Engineer: The target is a DUF2835 family protein: MPSLSLTLNLSPETLHRLYREPVQVVHAVADDGRRVQFPVSAIRPYITRDGVKGRFELVFSDSFRLLELRRLG

The starting design is an 88-residue minibinder: GEEEEIIRKAAKMLKNNVGLYDNEEEERASAELGREIYREIKRRRKEEGLSVKEVVKIKKEKYEELLKKFPGIHGWVKTLEEILKELQ

Here is the predicted structure of the unmutated complex.
């Protein structure tokens, strides 16, 4: 399974805007420098009153379908 | 019917896609092409009555052209190919 590590630091304000968008996508830059876009649904389990903060592993299929977003730290 | 089920499955597959790009220029080019295709298809569906299969074929053709410059978009092309197989 392909995967990428990345750091998220999404403020509550940023989350509020993302959930109001017609296309609810997180934009991030992975640790290796590549740019990644993935569905907001992936971050749902990690939302707190302070937003989403931490290091994560984005796991996707060879067909580029979202499989999981895993917390690393 | 069967066509409606395929349309629902296709929409689900596209909604769950992950975009991966080597750099900002590639990401921007893909986004610009996506907006262009959206506007073109929206217009043609109203004026010409394109089917879902025709829409997917058009998207695939346009992304295949872009793939020649930016190989990082191959995921979109592969997803559209899978959808076309479902629409057979």
């Amino acid at each position: 399974m392909p995967s990428l590590s990345l750091t998220l630091n999404l403020s509550p304000e940023t989350l509020h805007r993302l959930y109001r968008e017609p296309v609810q996508v997180v934009h991030a830059v992975a640790d290796d420098g590549r740019r990644v876009q993935f569905p907001v649904s992936a971050i749902r389990p990690y939302i707190t009153r302070d937003g989403v903060k931490g290091r994560f592993e984005l796991v996707f299929s060879d067909s580029f379908r979202l499989l999981e977003l895993r917390r690393l730290g | 019917g069967e066509e409606e089920e395929i349309i629902r499955k296709a929409a689900k597959m596209l909604k769950n896609n992950v975009g991966l790009y080597d750099n900002e220029e590639e990401e921007r080019a893909s986004a610009e092409l996506g907006r262009e295709i959206y506007r073109e298809i929206k217009r043609r569906r109203k004026e010409e009555g394109l089917s879902v299969k025709e829409v997917v074929k058009i998207k695939k053709e346009k992304y295949e052209e872009l793939l020649k410059k930016f190989p990082g978009i191959h995921g979109w092309v592969k997803t559209l190919e899978e959808i076309l197989k479902e629409l057979q």

How does it sit?

Analyst: Every structure and binding effect here is computed, not measured. The binder's short strand pairs with a target strand, Gly19 and Tyr21 making backbone hydrogen bonds to target Gln37 and Arg35. Just before it, binder Asn16 and Val18 bond to the target loop carrying Phe64 and Leu66. Binder helix 4 also meets that loop, while Glu24 and Glu27 on helix 2 form salt bridges with target Arg35.

Engineer: With that as the baseline, what do the binder replacements Leu20Met and Tyr21Gln do?

Analyst: Leu20 packs against target Arg34 and Phe64, and Tyr21 lies against target Gln37. Predicted binding is weaker, and no reliable pose emerges. More flexible side chains may support the strand pairing less well.

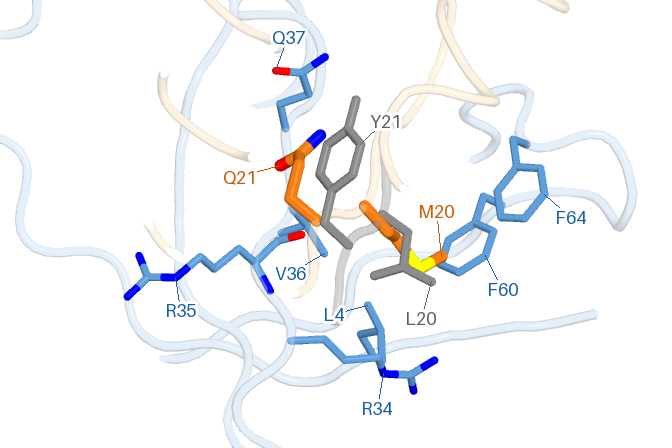
Leu20Met and Tyr21Gln near target Arg34, Gln37 and Phe64, with old side chains gray, new ones orange and target residues blue. In every panel, a dashed line is a polar contact in that particular model; the text counts only contacts that most of the models share.

Engineer: What about Asn17Met with Val18Tyr?

Analyst: Asn17 only grazes the target, while Val18 nestles against target Phe60 and Leu66. The pair brings a predicted loss, with the binder's placement uncertain. Tyrosine may be too bulky for valine's hydrophobic niche, though methionine could contribute.

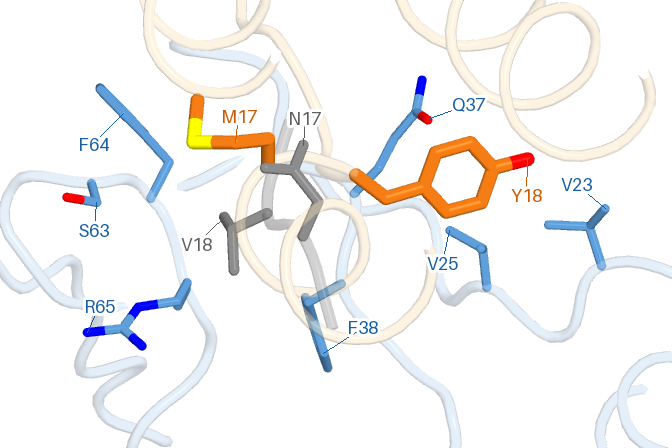
Val18Tyr and Asn17Met, overlaid on the baseline pose, near target Phe38, Ser63 and Phe64.

Engineer: And Asn16Trp with Glu82Asn?

Analyst: Asn16 hydrogen-bonds to target Leu66's backbone, and Glu82 brushes target Ser63. Binding is predicted to weaken, and the model settles on no arrangement. A large indole might crowd the loop contact, but either replacement could be responsible.

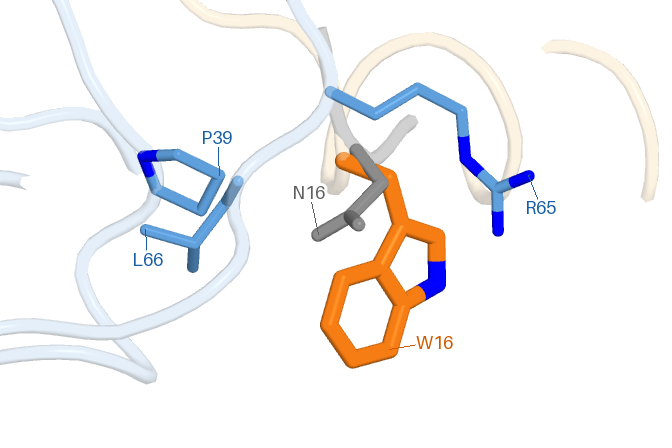
Asn16Trp beside target Pro39, Arg65 and Leu66.

Engineer: How do Gly19Gln and Leu20Val fare?

Analyst: Gly19 pairs with target Gln37, and Leu20 contacts target Arg34 and Phe64. The predicted gain is large, making this the baseline. Gln19 keeps the backbone bond, and Val20 meets target Leu4, Arg34 and Phe60, although binder Thr79 loses its bond to target Ser63. Replacing flexible glycine and adding a beta-branched residue both tend to favor a strand, so either may help.

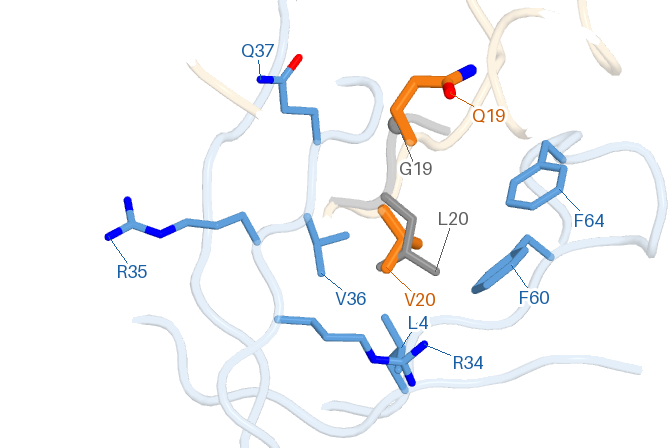
Leu20Val and Gly19Gln near target Leu4, Arg34, Gln37 and Phe60.

Engineer: What happens with Asn16Ser and His74Asp?

Analyst: Asn16 pairs with target Leu66, and His74 rests on target Phe64. Predicted binding is much weaker. Ser16 keeps the backbone bond and binder Val20 picks up Phe64, but Asp74 hardly reaches that ring. A short, charged side chain is probably a poor cover for an aromatic surface.

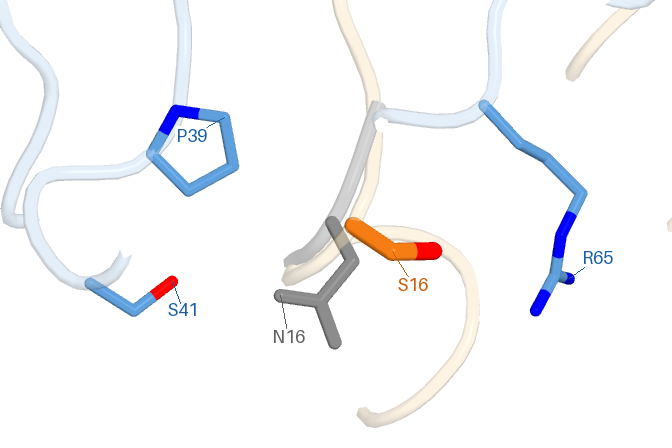
Asn16Ser near target Pro39, Ser41 and Arg65.

Engineer: And Glu24Asp with Glu82Arg?

Analyst: In the baseline, Glu24 leans on target Arg35 and Glu82 on target Ser63. Predicted binding is essentially unchanged, so neither is kept. Arg82 hydrogen-bonds to Ser63 and touches target Arg65. Asp24 forms a salt bridge with Arg35 while binder Glu27 loses its own, so the changes may cancel.

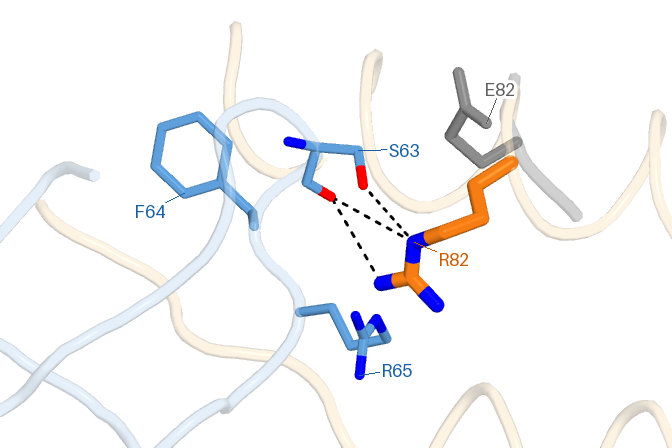
Glu82Arg beside target Ser63, Phe64 and Arg65.

Engineer: Suppose Glu24Asp comes with Glu27Thr instead?

Analyst: Both glutamates contact target Arg35, with Glu27 making the salt bridge and also bonding to target Gln37. There is a large predicted loss and no dependable pose. Since Asp24 is tolerated alongside Arg82, suspicion falls on threonine, which lacks glutamate's charge and reach.

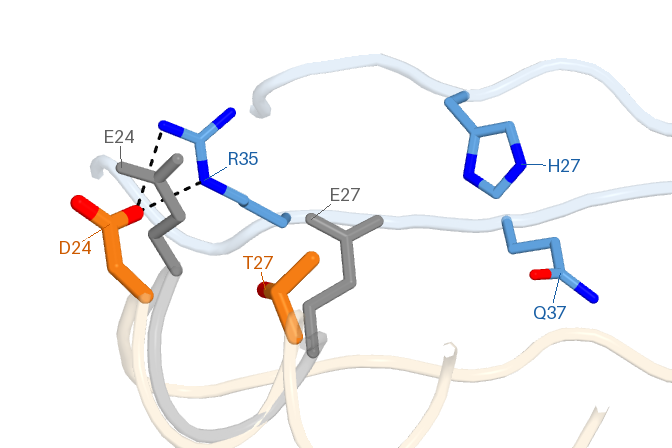
Glu27Thr and Glu24Asp near target His27, Arg35 and Gln37.

Engineer: What about Lys57Glu and Ile83Val?

Analyst: These sit in helices 3 and 4, without steady target contact. Predicted binding is stronger, and both join the baseline. Neither new residue engages the target, but binder Glu27 gains a hydrogen bond to target His27. Any effect is presumably indirect, and the contacts don't reveal its route.

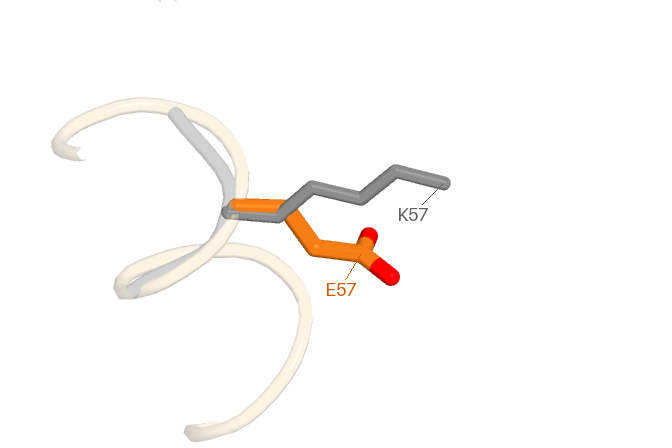
Lys57Glu, with no target residue close enough to draw.

Engineer: How about Asn23Asp with Tyr38Leu?

Analyst: Asn23, in the loop after the strand, skims target Arg35, while Tyr38 in helix 2 has no lasting target contact. Predicted binding falls sharply, leaving the pose unresolved. An acid near arginine sounds attractive, but either replacement might disturb the binder's own shape.

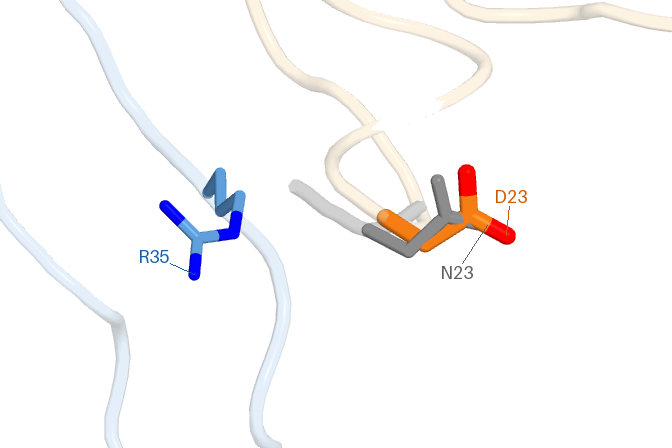
Asn23Asp beside target Arg35.

Engineer: And Tyr38Leu with Ile7Ala?

Analyst: Like Tyr38, Ile7 in helix 1 stays off the interface. Predicted binding holds level, and the baseline stands. Both new residues remain clear of the target, though binder Val20 reaches target Phe60 and binder Glu82 bonds to target Ser63 and Arg65. Leu38 is tolerated here, suggesting that Asp23 drives the previous design's loss, perhaps by adding charge close to binder Glu24.

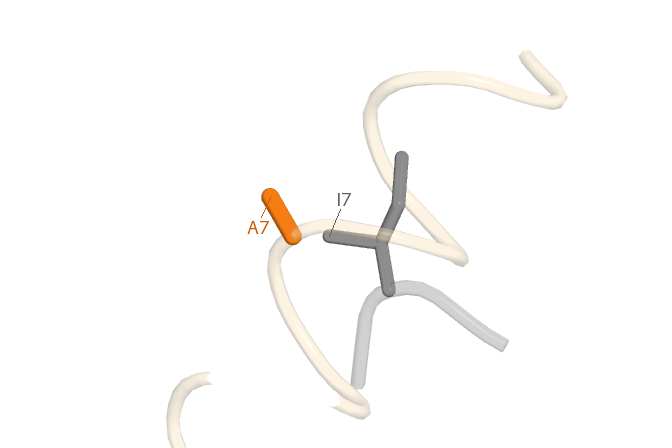
Ile7Ala, with no target residue in range.

Engineer: What do Ala29Ile and Lys53Glu do?

Analyst: Neither original residue, in helices 2 and 3, holds onto the target. The result is a large predicted loss, without a trustworthy pose. Contacts don't explain it, though a bulkier residue or reversed charge might upset helix packing.

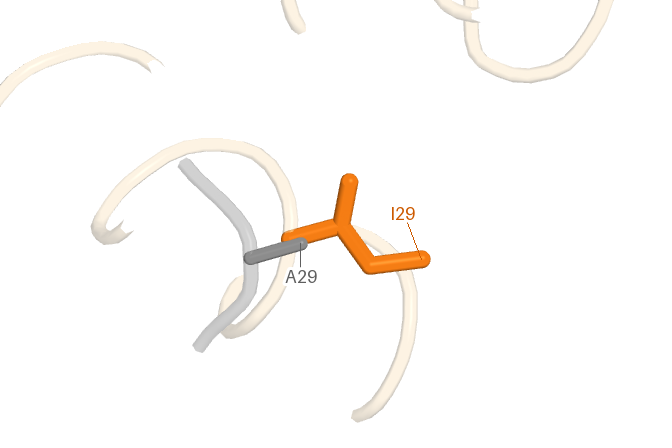
Ala29Ile, with no target residue nearby.

Engineer: And Glu32Lys with Val55Ile?

Analyst: These lie in the same two helices, also without steady target contact. Predicted binding stays about the same, so the baseline remains. The new side chains don't engage the target either, and these sites seem to accommodate them.

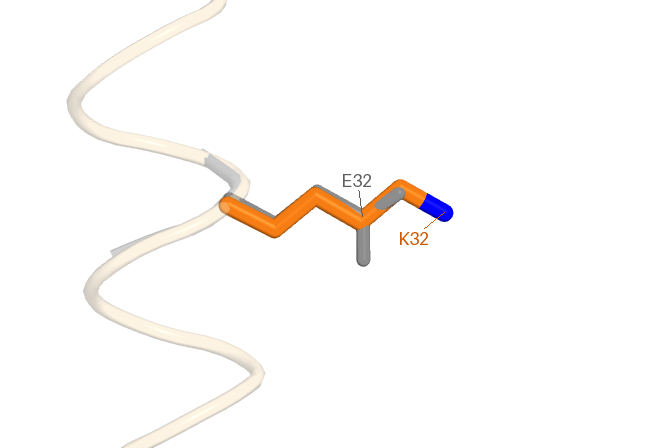
Glu32Lys, with no target residue within drawing distance.

Engineer: What if Val20Leu and Val83Ile restore two starting residues?

Analyst: Val20 packs against target Leu4 and Arg34, while Val83 is off the interface. Predicted binding weakens. Leu20 contacts target Val36 and Phe60 instead, and Ile83 stays clear. This fits a preference for compact valine at 20, but the design also undoes part of the Lys57Glu and Ile83Val pair.

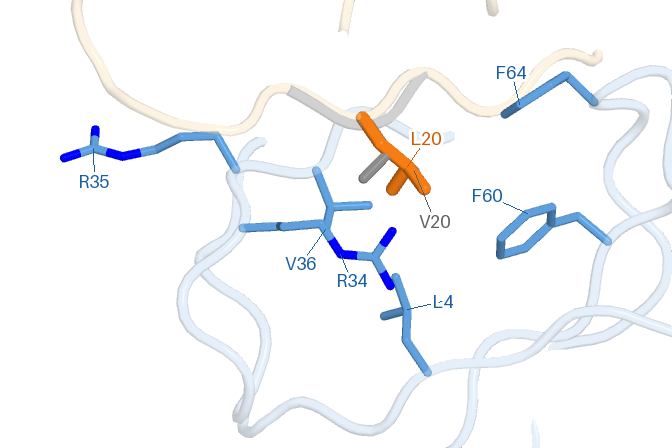
Val20Leu among target Leu4, Arg34, Val36 and Phe60.

Engineer: How do Glu27Trp and Lys78His fare?

Analyst: Glu27 bonds to target His27, Arg35 and Gln37, and Lys78 lies across target Ser63 and Phe64. Binding is predicted to be far weaker, with no clear placement. Tryptophan cannot reproduce the carboxylate's polar network, and histidine may fit the target loop less well.

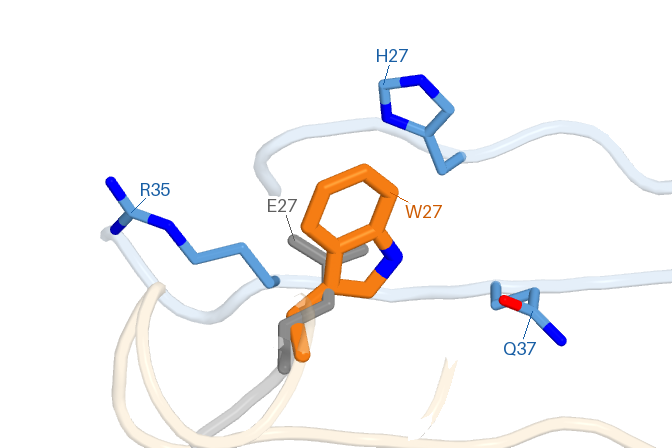
Glu27Trp near target His27, Arg35 and Gln37.

Engineer: What about Gln19Met and Val20Asn?

Analyst: Gln19 pairs with target Gln37, and Val20 sits against target Leu4 and Arg34. A large predicted loss follows. Met19 preserves the pairing, and Asn20 touches Leu4 and hydrogen-bonds to Arg34, while binder Glu82 leaves target Ser63. The new bond probably cannot repay placing a polar, poor strand former in largely hydrophobic surroundings.

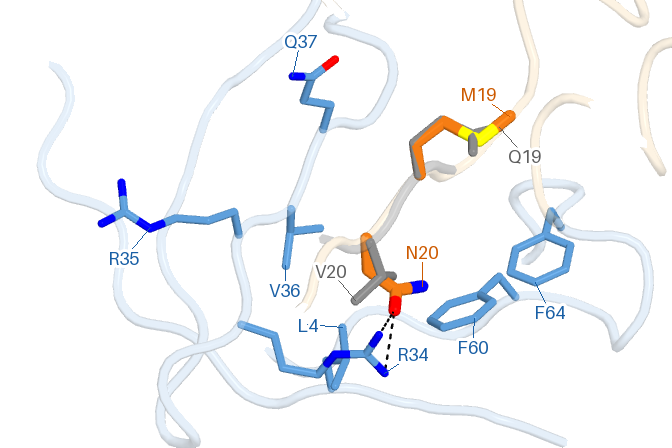
Val20Asn and Gln19Met near target Leu4, Arg34 and Gln37.

Engineer: And Tyr21His with Glu24His?

Analyst: Tyr21 pairs with target Arg35 and covers both it and Gln37, while Glu24 also touches Arg35. Predicted binding drops steeply. His21 keeps only the backbone bond, and His24 still meets Arg35. Binder Asn17, Val20 and Thr79 gain contacts with the target loop, but Glu27 loses target His27 and Lys78 loses target Phe64. Giving up the larger ring and a negative charge beside arginine plausibly outweighs those additions.

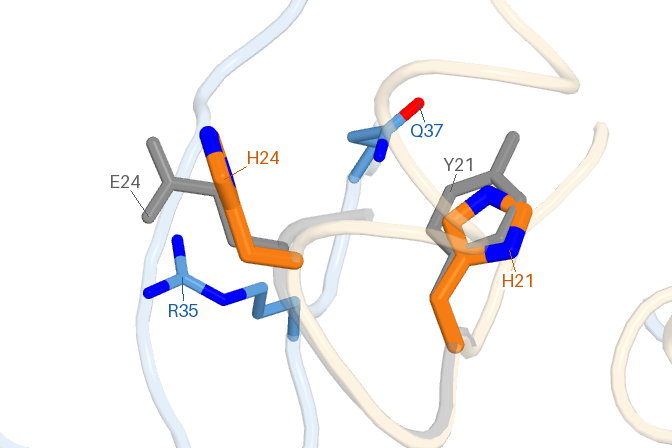
Tyr21His and Glu24His beside target Arg35 and Gln37.

Engineer: What happens with Val20Ala and Glu27Asp?

Analyst: Val20 contacts target Leu4 and Arg34, and Glu27 links target His27, Arg35 and Gln37. This gives a predicted loss. Ala20 scarcely reaches its neighbors, Asp27 touches Arg35 without the salt bridge or hydrogen bonds, and binder Tyr21 slips off Gln37. Both side chains seem too short, so at 27 charge alone appears insufficient.

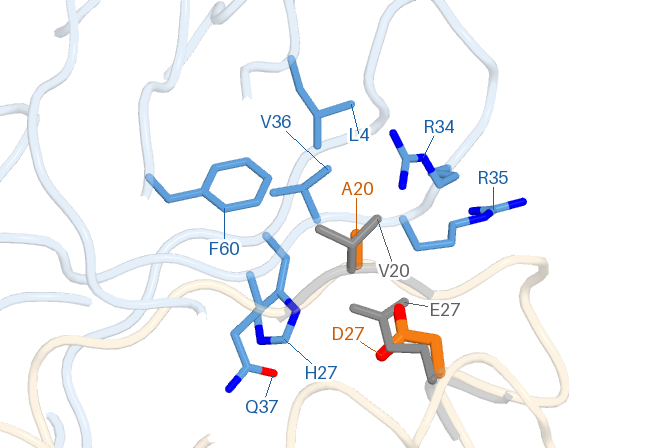
Val20Ala and Glu27Asp near target Leu4, His27, Arg34, Arg35 and Gln37.

Engineer: And Glu27Trp with Lys78Asp?

Analyst: Again Glu27 holds its three polar partners, and Lys78 rests on target Ser63 and Phe64. Predicted binding is much weaker, with the pose undetermined. Losing Glu27 is a likely cause, but both tryptophan designs also remove lysine's long chain, so the effects cannot be separated.

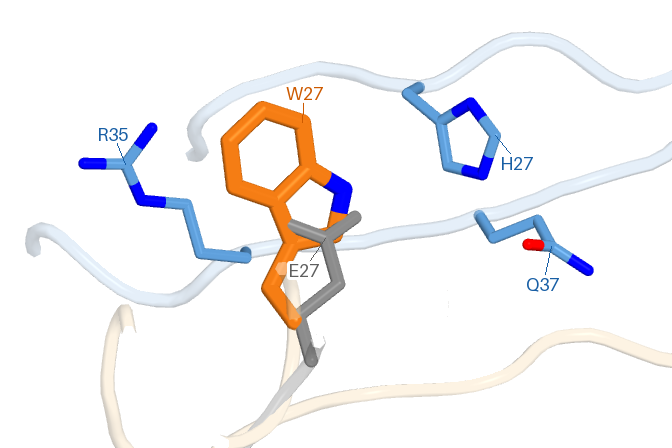
Glu27Trp beside target His27, Arg35 and Gln37.

Engineer: Which design comes out best overall?

Analyst: The one carrying Gly19Gln, Leu20Val, Lys57Glu and Ile83Val. Its predicted binding is far stronger than the start's, and its interface is modelled with confidence.

Its sequence is: GEEEEIIRKAAKMLKNNVQVYDNEEEERASAELGREIYREIKRRRKEEGLSVKEVVEIKKEKYEELLKKFPGIHGWVKTLEEVLKELQ

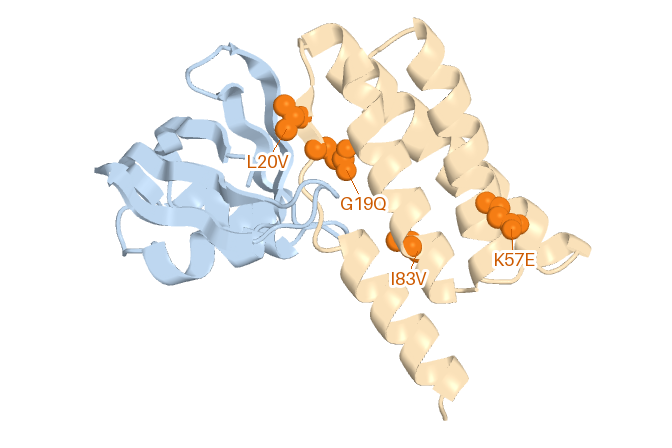
The final complex, with the target pale blue, the binder pale orange and side chains that differ from the start as orange spheres.

Engineer: So what does this target want from a binder?

Analyst: The replacements come in pairs, so single-position preferences are inferences. The predictions favor backbone pairing from binder positions 19 and 21 to target Gln37 and Arg35, extended by 16 and 18 to target Leu66 and Phe64. They favor compact hydrophobic side chains at 18, against target Leu58, Phe60 and Leu66, and at 20, against target Leu4 and Arg34. Glutamine suits 19, and tyrosine at 21 covers target Arg35 and Gln37.

Around target Arg35, they favor an acid at 24 and a full-length glutamate at 27, which also reaches target His27 and Gln37. Binder His74 and Lys78 provide cover for target Phe64, while 82 appears more permissive.

They argue against bulky rings at 16, 18 or 27, polar or undersized residues at 20, shortening 27, and aspartate at 23, 74 or 78. Extra hydrogen bonds alone do not ensure a predicted gain, and positions away from the interface can still matter.